Mutations in a minibinder designed against Chlamydia pneumoniae ribosome-binding factor A

The target was ribosome-binding factor A from Chlamydia pneumoniae.

Target sequence: MTENRRIKRVNALLQEAIAKVILKDVKHPKISNLWITVTRVSLSKDLHSARVYVSVMPHENTKEEALEALKVSAGFIAHRASKNVVLKYFPELHFYLDDIFSPQDYIENLLWQIQEKEKS

Starting binder sequence: MSMKEIVVEELDDVDLTADELAALDGIMFFFYRTESDYESEGALKILREVLKAYKKIIKKNIKKAMKVVKKFLKKPGSTSEEFLEEMQKLAQ

Modelled complex:
């Protein structure tokens, strides 16, 4: 029970930290002018790696180059994000495109999450 | 100048929460969908004003901001000017 809640909290902390670094600190020419949304982070069971799923805007001709730029920047992103999260080890980051991204579903899920927090 | 550069410039002084980042993602989805020339002076000016309003709203109630984003994402044919008007009303 509490282990699942802890993993979800760590995934949320990672998502927030990684998103901030991508927004403010990454200057790679293939991503610096793009809007990148971190849609999900999935930490491995051994806590040594994390899968980071992203959506890219504007997207159709840029998403694959943006993904490759994120992969090249993974060490920098991990290093900068680690300063904003209290973890003994910051996981190795592996980036993937979120192929099923829907803006309407994204906003509905966010509103649902806020409503769940307010029930407590 | 790009829309992302406007966001960084306007929100440089704010440490956004996860929920506030998520609502910002929604705002950016709307702008990239709605503006045919998202690097135009007009589009960038409107985005800047939306972000100024957004900064005021996040100090009050992020849920209201998300509901406006949801409304406009569901409403085909909405304009960025209409979105700005709604965000400014919330920021009062």
């Amino acid at each position: 029970m509490t282990e699942n809640r802890r993993i979800k909290r760590v995934n949320a902390l990672l998502q927030e930290a990684i998103a901030k670094v991508i927004l403010k600190d990454v200057k790679h020419p293939k991503i610096s002018n793009l809007w990148i949304t971190v849609t999900r982070v999935s930490l491995s069971k051994d806590l040594h790696s994390a899968r980071v799923y992203v959506s890219v805007m504007p997207h159709e001709n840029t998403k694959e180059e943006a993904l490759e730029a994120l992969k090249v920047s993974a060490g920098f992103i991990a290093h900068r994000a680690s300063k904003n999260v209290v973890l003994k080890y910051f996981p190795e980051l592996h980036f993937y495109l979120d192929d099923i991204f829907s803006p309407q579903d994204y906003i509905e899920n966010l509103l649902w999450q806020i409503q769940e927090k307010e029930k407590s | 100048m790009s829309m992302k550069e406007i966001v960084v410039e306007e929100l440089d002084d704010v440490d956004l929460t996860a929920d506030e980042l998520a609502a910002l993602d929604g705002i950016m989805f709307f702008f990239y969908r709605t503006e045919s020339d998202y690097e135009s002076e007009g589009a960038l000016k409107i985005l800047r004003e939306v972000l100024k309003a957004y900064k005021k709203i996040i100090k009050k109630n992020i849920k209201k901001a998300m509901k406006v984003v949801k409304k406009f994402l569901k409403k085909p044919g909405s304009t960025s000017e209409e979105f700005l008007e709604e965000m400014q009303k919330l920021a009062q």

All structures and binding effects described here were predicted by computation, not measured in a laboratory.

Trial 1 introduced K63L in the binder's fourth helix, where Lys63 lay against the target's Ile114 and formed a salt bridge with its Glu118. Carrying this mutation, the binder was essentially unchanged in predicted binding, so the starting design remained the baseline. Leucine only grazed the target, and its lack of a salt bridge appeared to cost little.

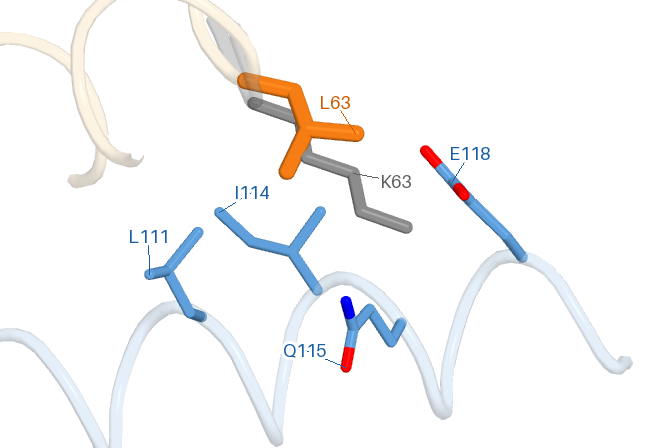
K63L, with the old side chain in gray, the new one in orange, and target residues Leu111, Ile114, Gln115 and Glu118 in blue. Here and below, any dashes link polar atoms that lie close in one sampled model; the text follows the consensus of the predictions, so the two can differ.

Trial 2 combined D25T and K70L. In the binder's second helix, Asp25 hydrogen-bonded to the target's Trp35, Thr37 and Tyr106; in its fourth, Lys70 touched the target's Ile107 and Leu111 and paired with Glu108. Predicted affinity increased, and this design became the baseline. Threonine kept the Trp35 bond and rested against the target's Thr37, Phe101 and Pro103, while leucine met its Gln104 and Glu108. Threonine may have suited its partly nonpolar surroundings better than a charged group, although neither mutation was tested alone.

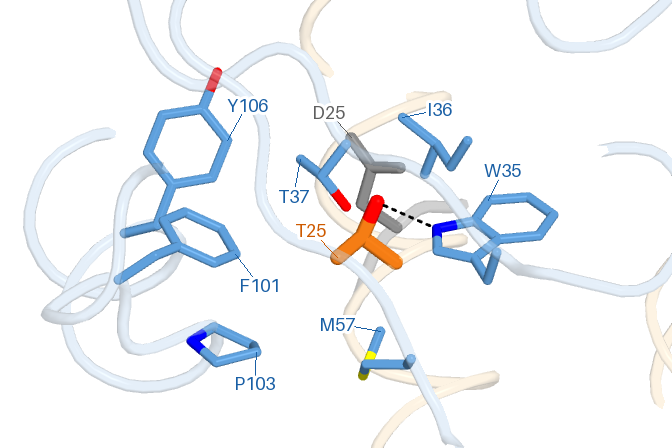
D25T among target residues Trp35, Thr37, Phe101, Pro103 and Tyr106.

Trial 3 made K4R in the first helix, where the binder's Lys4 touched the target's Leu23, Asn33 and Leu34 and bonded to the Leu34 backbone. Against the baseline, modelled binding came out slightly worse, and the mutation was dropped. Arginine instead bonded to the target backbone at Ile22, Leu23, Val26 and Ser32, so the contacts offered no clear reason for the decline.

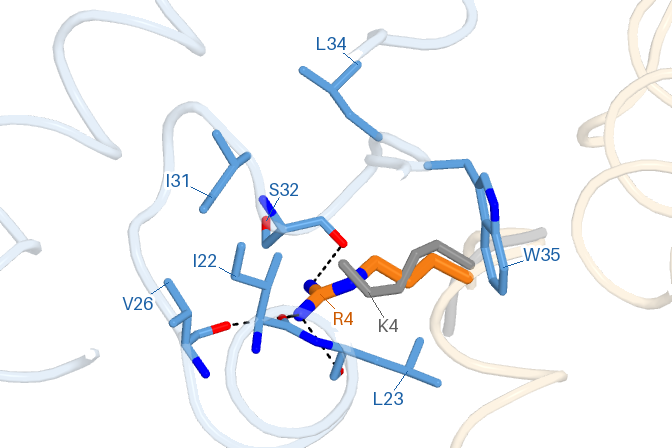
K4R beside target residues Ile22, Leu23, Val26, Ser32 and Leu34.

Trial 4 tested A22I at a second-helix alanine that touched the target's Tyr106. With this change, recognition of the target was predicted to continue much as before, and the baseline stood. Isoleucine also reached the target's Leu110, but the binder's Met66 lost contact with target Ile114, possibly cancelling the gain.

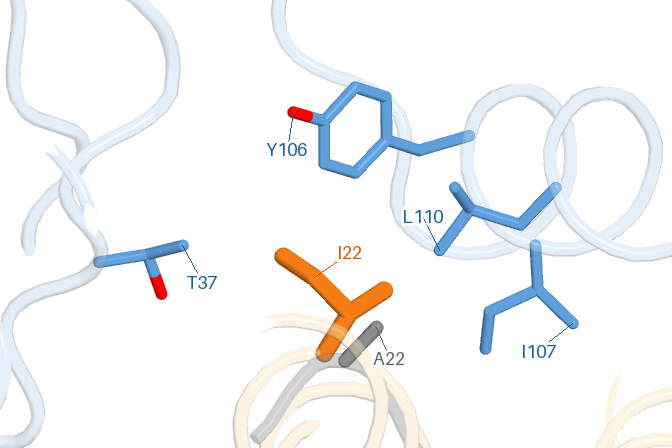
A22I near target residues Thr37, Tyr106, Ile107 and Leu110.

Trial 5 placed D12R in a binder loop, where Asp12 made a backbone hydrogen bond to the target's Lys24. The binder carrying it was predicted to bind about as well as the baseline, which was kept. Arginine barely reached Lys24, suggesting that neither this bond nor the negative charge was essential.

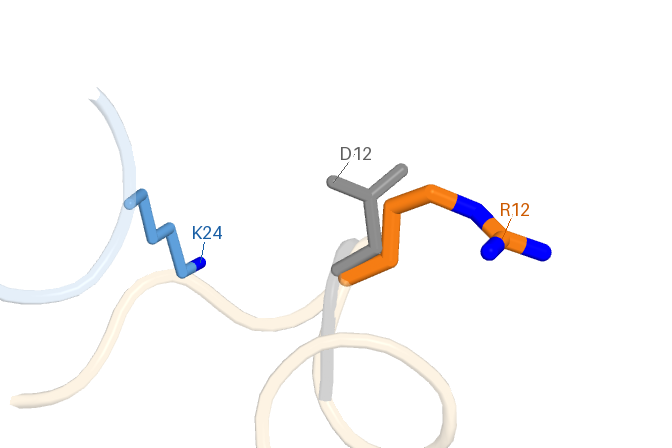
D12R next to target residue Lys24.

Trial 6 made M28I at a second-helix methionine lying against the target's Trp35. Computed affinity was maintained, and the baseline was retained. Isoleucine met the same ring, so either hydrophobic side chain seemed adequate there.

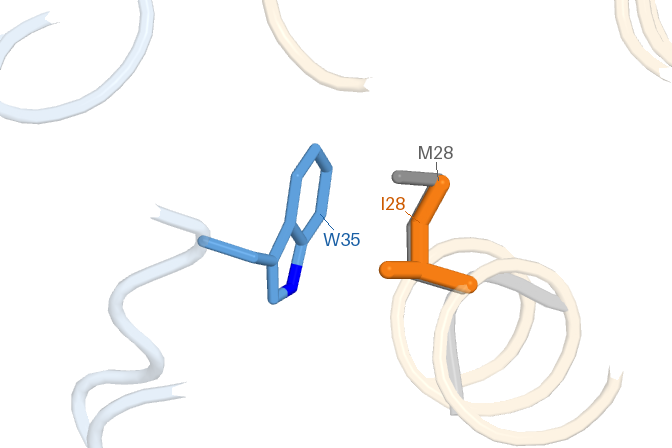
M28I beside target residue Trp35.

Trial 7 combined E5Y, T25F and K67V. The binder's Glu5 grazed target Ser32 and Asn33, its Thr25 bonded to target Trp35, and its Lys67 touched target Leu111. Compared with the baseline, predicted binding was far worse, and the set was discarded. Tyrosine made no lasting contact and valine still met Leu111. Phenylalanine touched more of the target, including Ser55 and Met57, but gave up the Trp35 hydrogen bond. Crowding or a buried, unpaired polar group was a plausible cause, though the mutations were not separated.

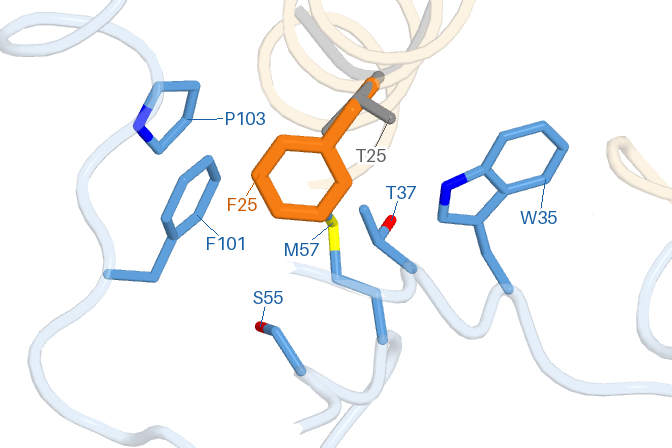
T25F among target residues Trp35, Thr37, Ser55, Met57, Phe101 and Pro103.

Trial 8 paired D19R with L70K. The binder's Asp19, in the second helix, skimmed target Leu110 and Ile114, while its Leu70 lay against target Gln104 and Glu108. With both made, recognition was expected to remain about the same, and neither was adopted. Arginine reached Ile114 but approached the target's Lys117, where repulsion may have offset the added packing. Lysine kept the contact with Glu108.

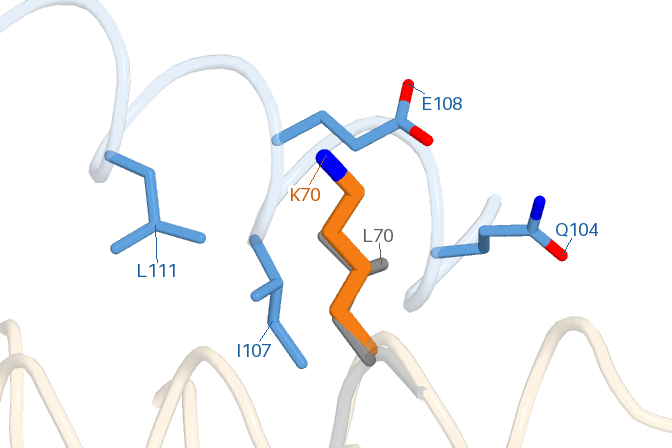
L70K near target residues Gln104, Ile107, Glu108 and Leu111.

Trial 9 applied D19K alone to the same loosely engaged aspartate. Carrying it, the binder was slightly improved in predicted binding and became the baseline. Lysine settled against the target's Ile114, and the binder's Lys4 gained contact with target Trp35. Lysine's long hydrocarbon stem probably suited the nonpolar face of this target helix better than a short carboxylate did.

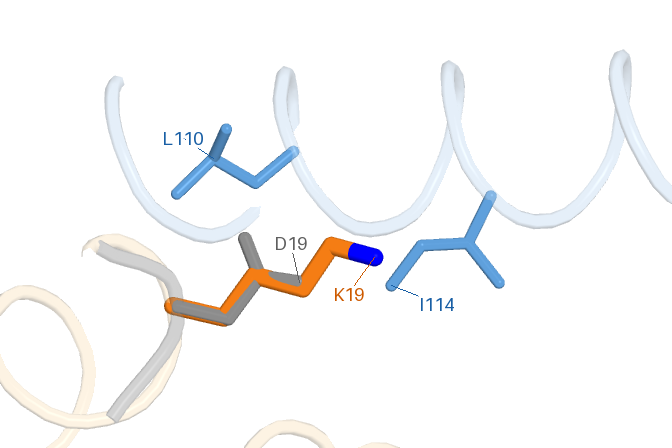
D19K beside target residues Leu110 and Ile114.

Trial 10 combined T25D, M66L and K74R. The binder's Thr25 bonded to target Trp35 and touched Thr37 and Pro103. In its fourth helix, Met66 covered target Ile107, Leu110, Leu111 and Ile114, and Lys74 paired with target Glu108. Modelled affinity was maintained, leaving the baseline in place. Aspartate bonded to both Trp35 and Thr37 but lost Pro103, leucine kept Ile107 and Leu111, and arginine preserved the salt bridge. Small opposing effects could have been hidden in the combination.

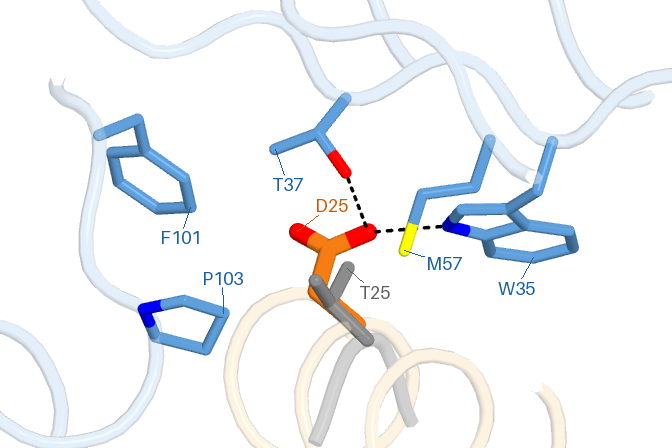
T25D among target residues Trp35, Thr37, Met57, Phe101 and Pro103.

Trial 11 brought together K4R, F29K and M66L. The binder's Lys4 bonded to the target backbone at Ser32 and Leu34, its second-helix Phe29 touched target Met57 and Pro103, and its Met66 lay along the target helix bearing Ile107. Against the baseline, predicted binding came out slightly better, and all three were carried forward. Arginine bonded to the target backbone at Ile22, Leu23, Val26, Ile31 and Ser32 while touching Leu34 and Trp35. Lysine kept phenylalanine's partners, and leucine met target Ile107 and Leu111. Arginine's several hydrogen-bond donors suit exposed backbone carbonyls, but K4R alone had been slightly unfavorable, so any benefit from it probably depended on other changes.

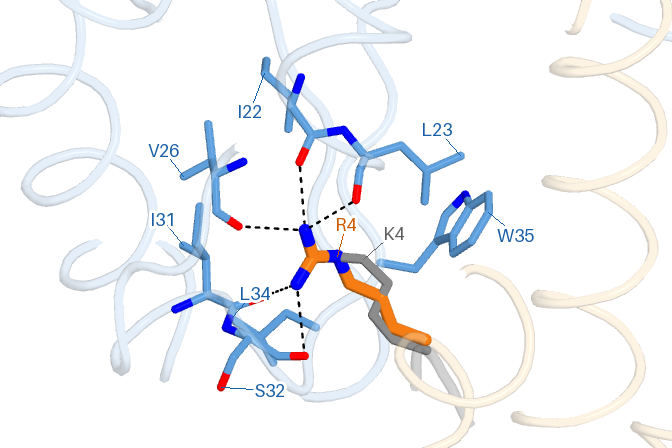
K4R among target residues Ile22, Leu23, Val26, Ile31, Ser32, Leu34 and Trp35.

Trial 12 made K63N at the lysine that touched target Ile114 and paired with Glu118. Recognition was predicted to continue essentially unaltered, and the baseline stayed. Asparagine kept Ile114 without the salt bridge, again suggesting that this charge pair contributed little.

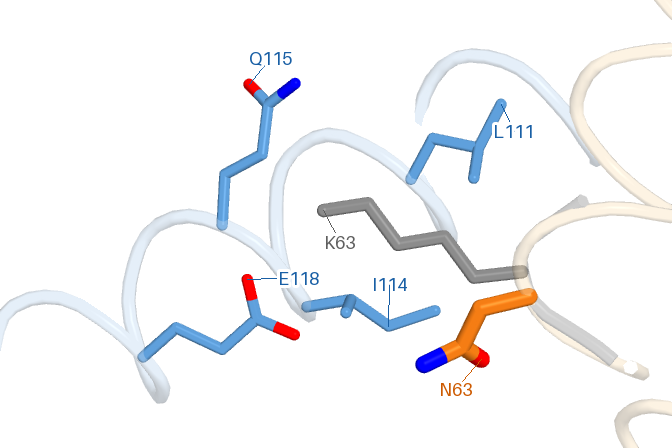
K63N near target residues Leu111, Ile114, Gln115 and Glu118.

Trial 13 restored two starting residues through T25D and L70K. The binder's Thr25 bonded to target Trp35 and Thr37 and touched Pro103, while its Leu70 met target Gln104, Ile107 and Glu108. Carrying both, the binder was impaired in predicted binding and was set aside. Aspartate kept the hydrogen bonds but lost Pro103, and lysine held only Glu108. Reduced packing was a likely cause, although each reversion had been tolerated with other partners and neither could be blamed alone.

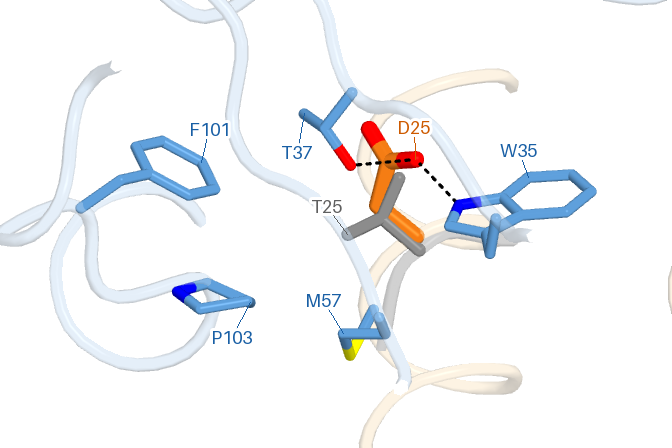
T25D beside target residues Trp35, Thr37, Phe101 and Pro103.

Trial 14 introduced L21A in the second helix, where leucine lightly brushed the target's Glu16, Ala19, Lys20 and Leu23. Computed affinity decreased relative to the baseline, so leucine was kept. Alanine had no stable contact, and the binder's Val14, Ala18 and Thr25 lost hydrogen bonds to target Lys24, Glu16 and Trp35, respectively. Leucine's bulk may have held these neighbors in position.

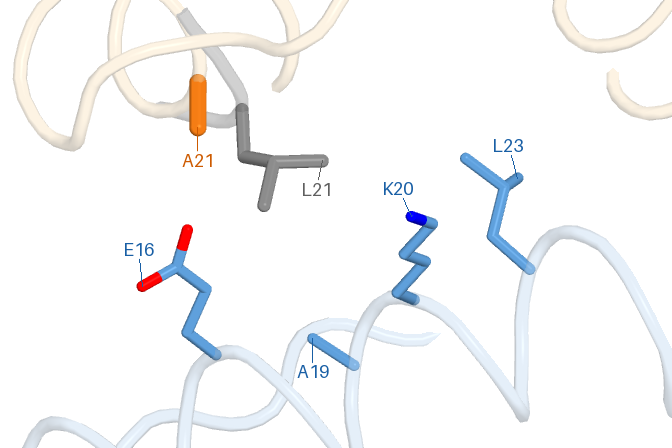
L21A facing target residues Glu16, Ala19, Lys20 and Leu23.

Trial 15 paired D15W with A18K. The binder's loop residue Asp15 formed a salt bridge with target Lys20, and its second-helix Ala18 made a backbone hydrogen bond to target Glu16. Predicted binding was about equivalent to that of the baseline, which was retained. Tryptophan bonded to Glu16 and lay against the target's Ala17, Lys20 and Asn84, while lysine reached its Gln15 and Tyr106. The broader contact may only have compensated for the lost salt bridge.

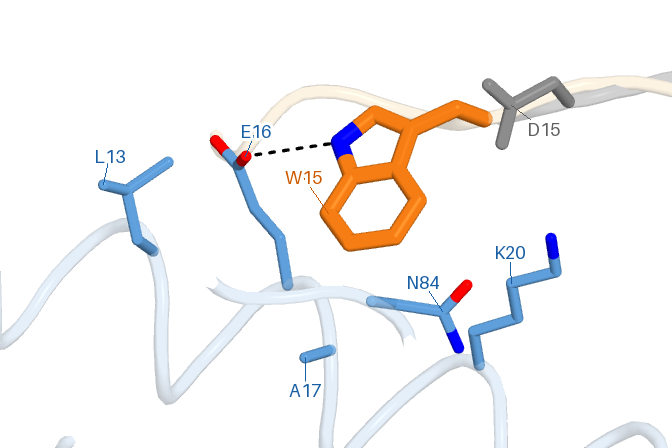
D15W among target residues Glu16, Ala17, Lys20 and Asn84.

Trial 16 combined E5Q, K19E and K64E. The binder's Glu5 grazed target Ser32, its Lys19 touched target Ile114, and its Lys64 had no lasting contact. With these made, recognition was expected to stay much the same, and none was kept. All three new residues touched the target weakly or fleetingly, suggesting that the advantage of Lys19 was modest.

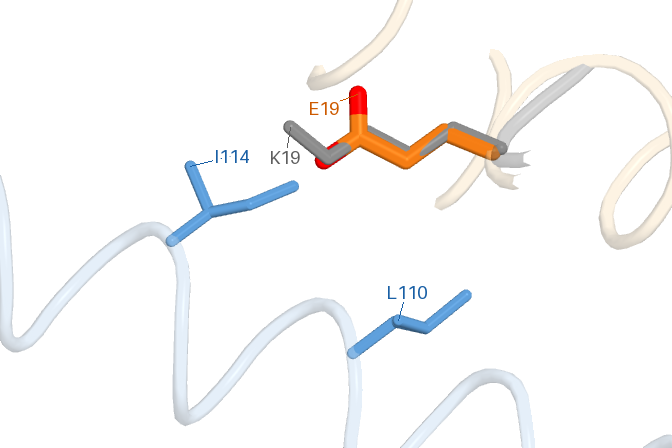
K19E near target residues Leu110 and Ile114.

Trial 17 made Y38P in a binder loop, where tyrosine rested on the target's Pro58 and His59 and hydrogen-bonded to the latter. Carrying proline, the binder was about unchanged in modelled binding, and the baseline held. Proline made no sustained contact, so these interactions appeared dispensable.

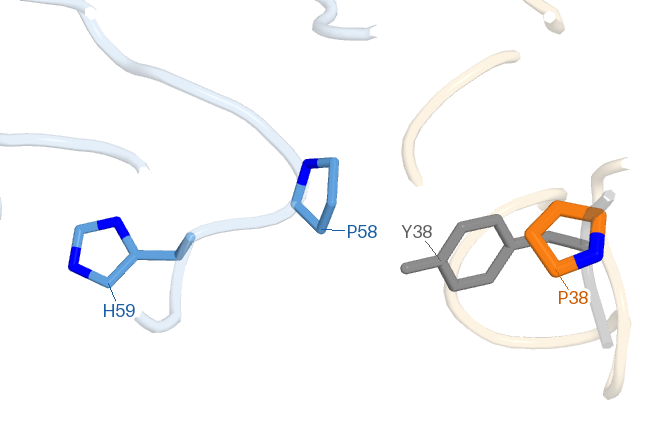
Y38P beside target residues Pro58 and His59.

Trial 18 combined E5Q, T25N and L66M. The binder's Glu5 skimmed target Ser32, its Thr25 engaged target Trp35, Thr37 and Pro103, and its Leu66 touched target Ile107 and Leu111. Predicted affinity decreased, and the set was dropped. Glutamine remained peripheral and methionine added target Leu110. Asparagine kept threonine's hydrogen bonds but lost Pro103, while the binder's Leu70 left Ile107. These packing losses may have mattered, but no single mutation was isolated.

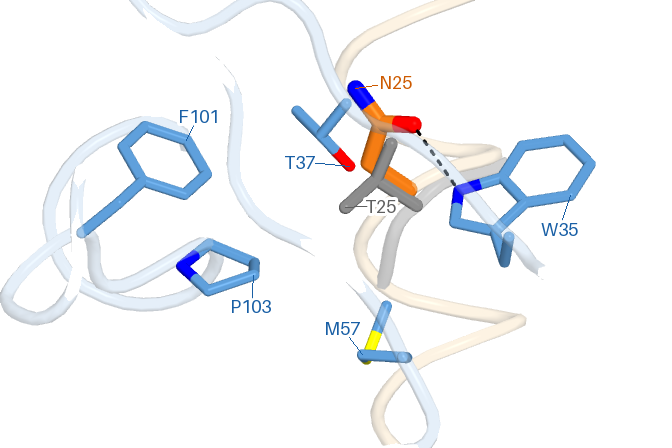
T25N among target residues Trp35, Thr37, Met57, Phe101 and Pro103.

Trial 19 combined R4Y, A22M and K67L. The binder's Arg4 bonded to the target backbone at several points from Ile22 to Ser32, its Ala22 touched target Tyr106, and its Lys67 touched target Leu111. Against the baseline, computed binding came out worse, and the mutations were not kept. Tyrosine retained bonds only to Ile22 and Leu23, methionine extended to target Thr37 and Phe101, and leucine still met Leu111. The thinner hydrogen-bond network or crowding by methionine could have been responsible.

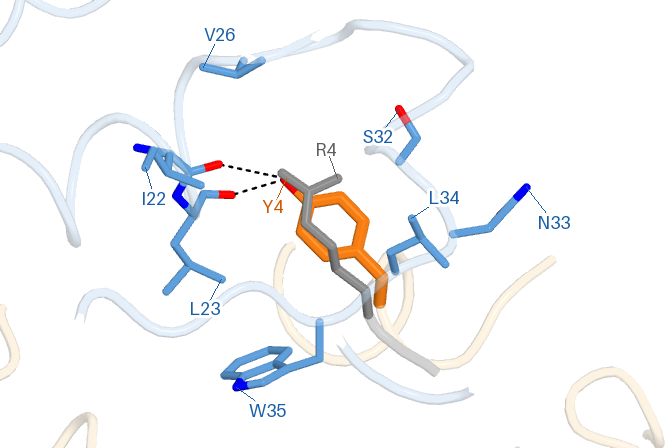
R4Y near target residues Ile22, Leu23, Val26, Ser32 and Asn33.

The best design overall came from trial 11. It carried K4R, D19K, D25T, F29K, M66L and K70L, and its predicted binding was far better than that of the starting design, with a confidently modelled interface.

Final binder sequence: MSMREIVVEELDDVDLTAKELAALTGIMKFFYRTESDYESEGALKILREVLKAYKKIIKKNIKKALKVVLKFLKKPGSTSEEFLEEMQKLAQ

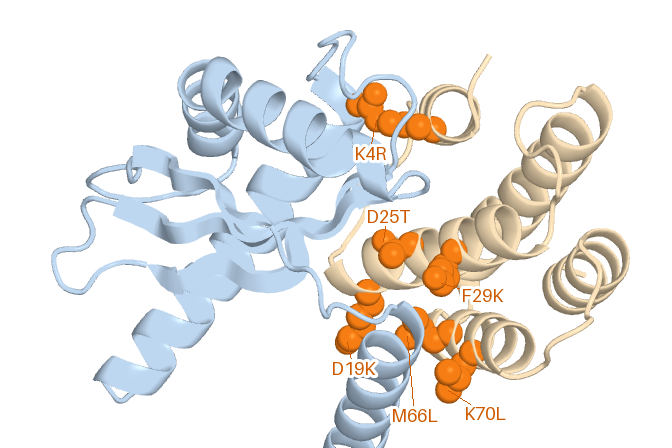
The final complex, with the target in pale blue, the binder in pale orange, and side chains that differ from the start as orange spheres.

The predictions favored a small side chain at binder position 25 that could both hydrogen-bond and pack. Threonine bonded to the target's Trp35 and Thr37 while touching Pro103, and no combination that replaced it did better. Binder Val7, Leu24, Met28 and Tyr32 supplied a hydrophobic surface around target Trp35, with isoleucine also accepted at position 28. Binder Leu66 and Leu70 covered the target helix around Ile107, and methionine also served at position 66. Binder position 4 suited a long, basic hydrogen-bond donor facing the target backbone, with arginine favored only in combination. Leucine at position 21 mattered despite its light contact, and lysine at position 19 gave a slight predicted gain.

The predictions disfavored shrinking binder Leu21 to alanine and restoring Asp25 and Lys70 together. They also went against combinations containing phenylalanine or asparagine at position 25, or tyrosine at position 4 with methionine at position 22. The substitutions tried at binder positions 12, 15, 18, 38, 63 and 64 left predicted binding about the same, suggesting that these sites could vary and that added contacts alone were a poor guide to improvement.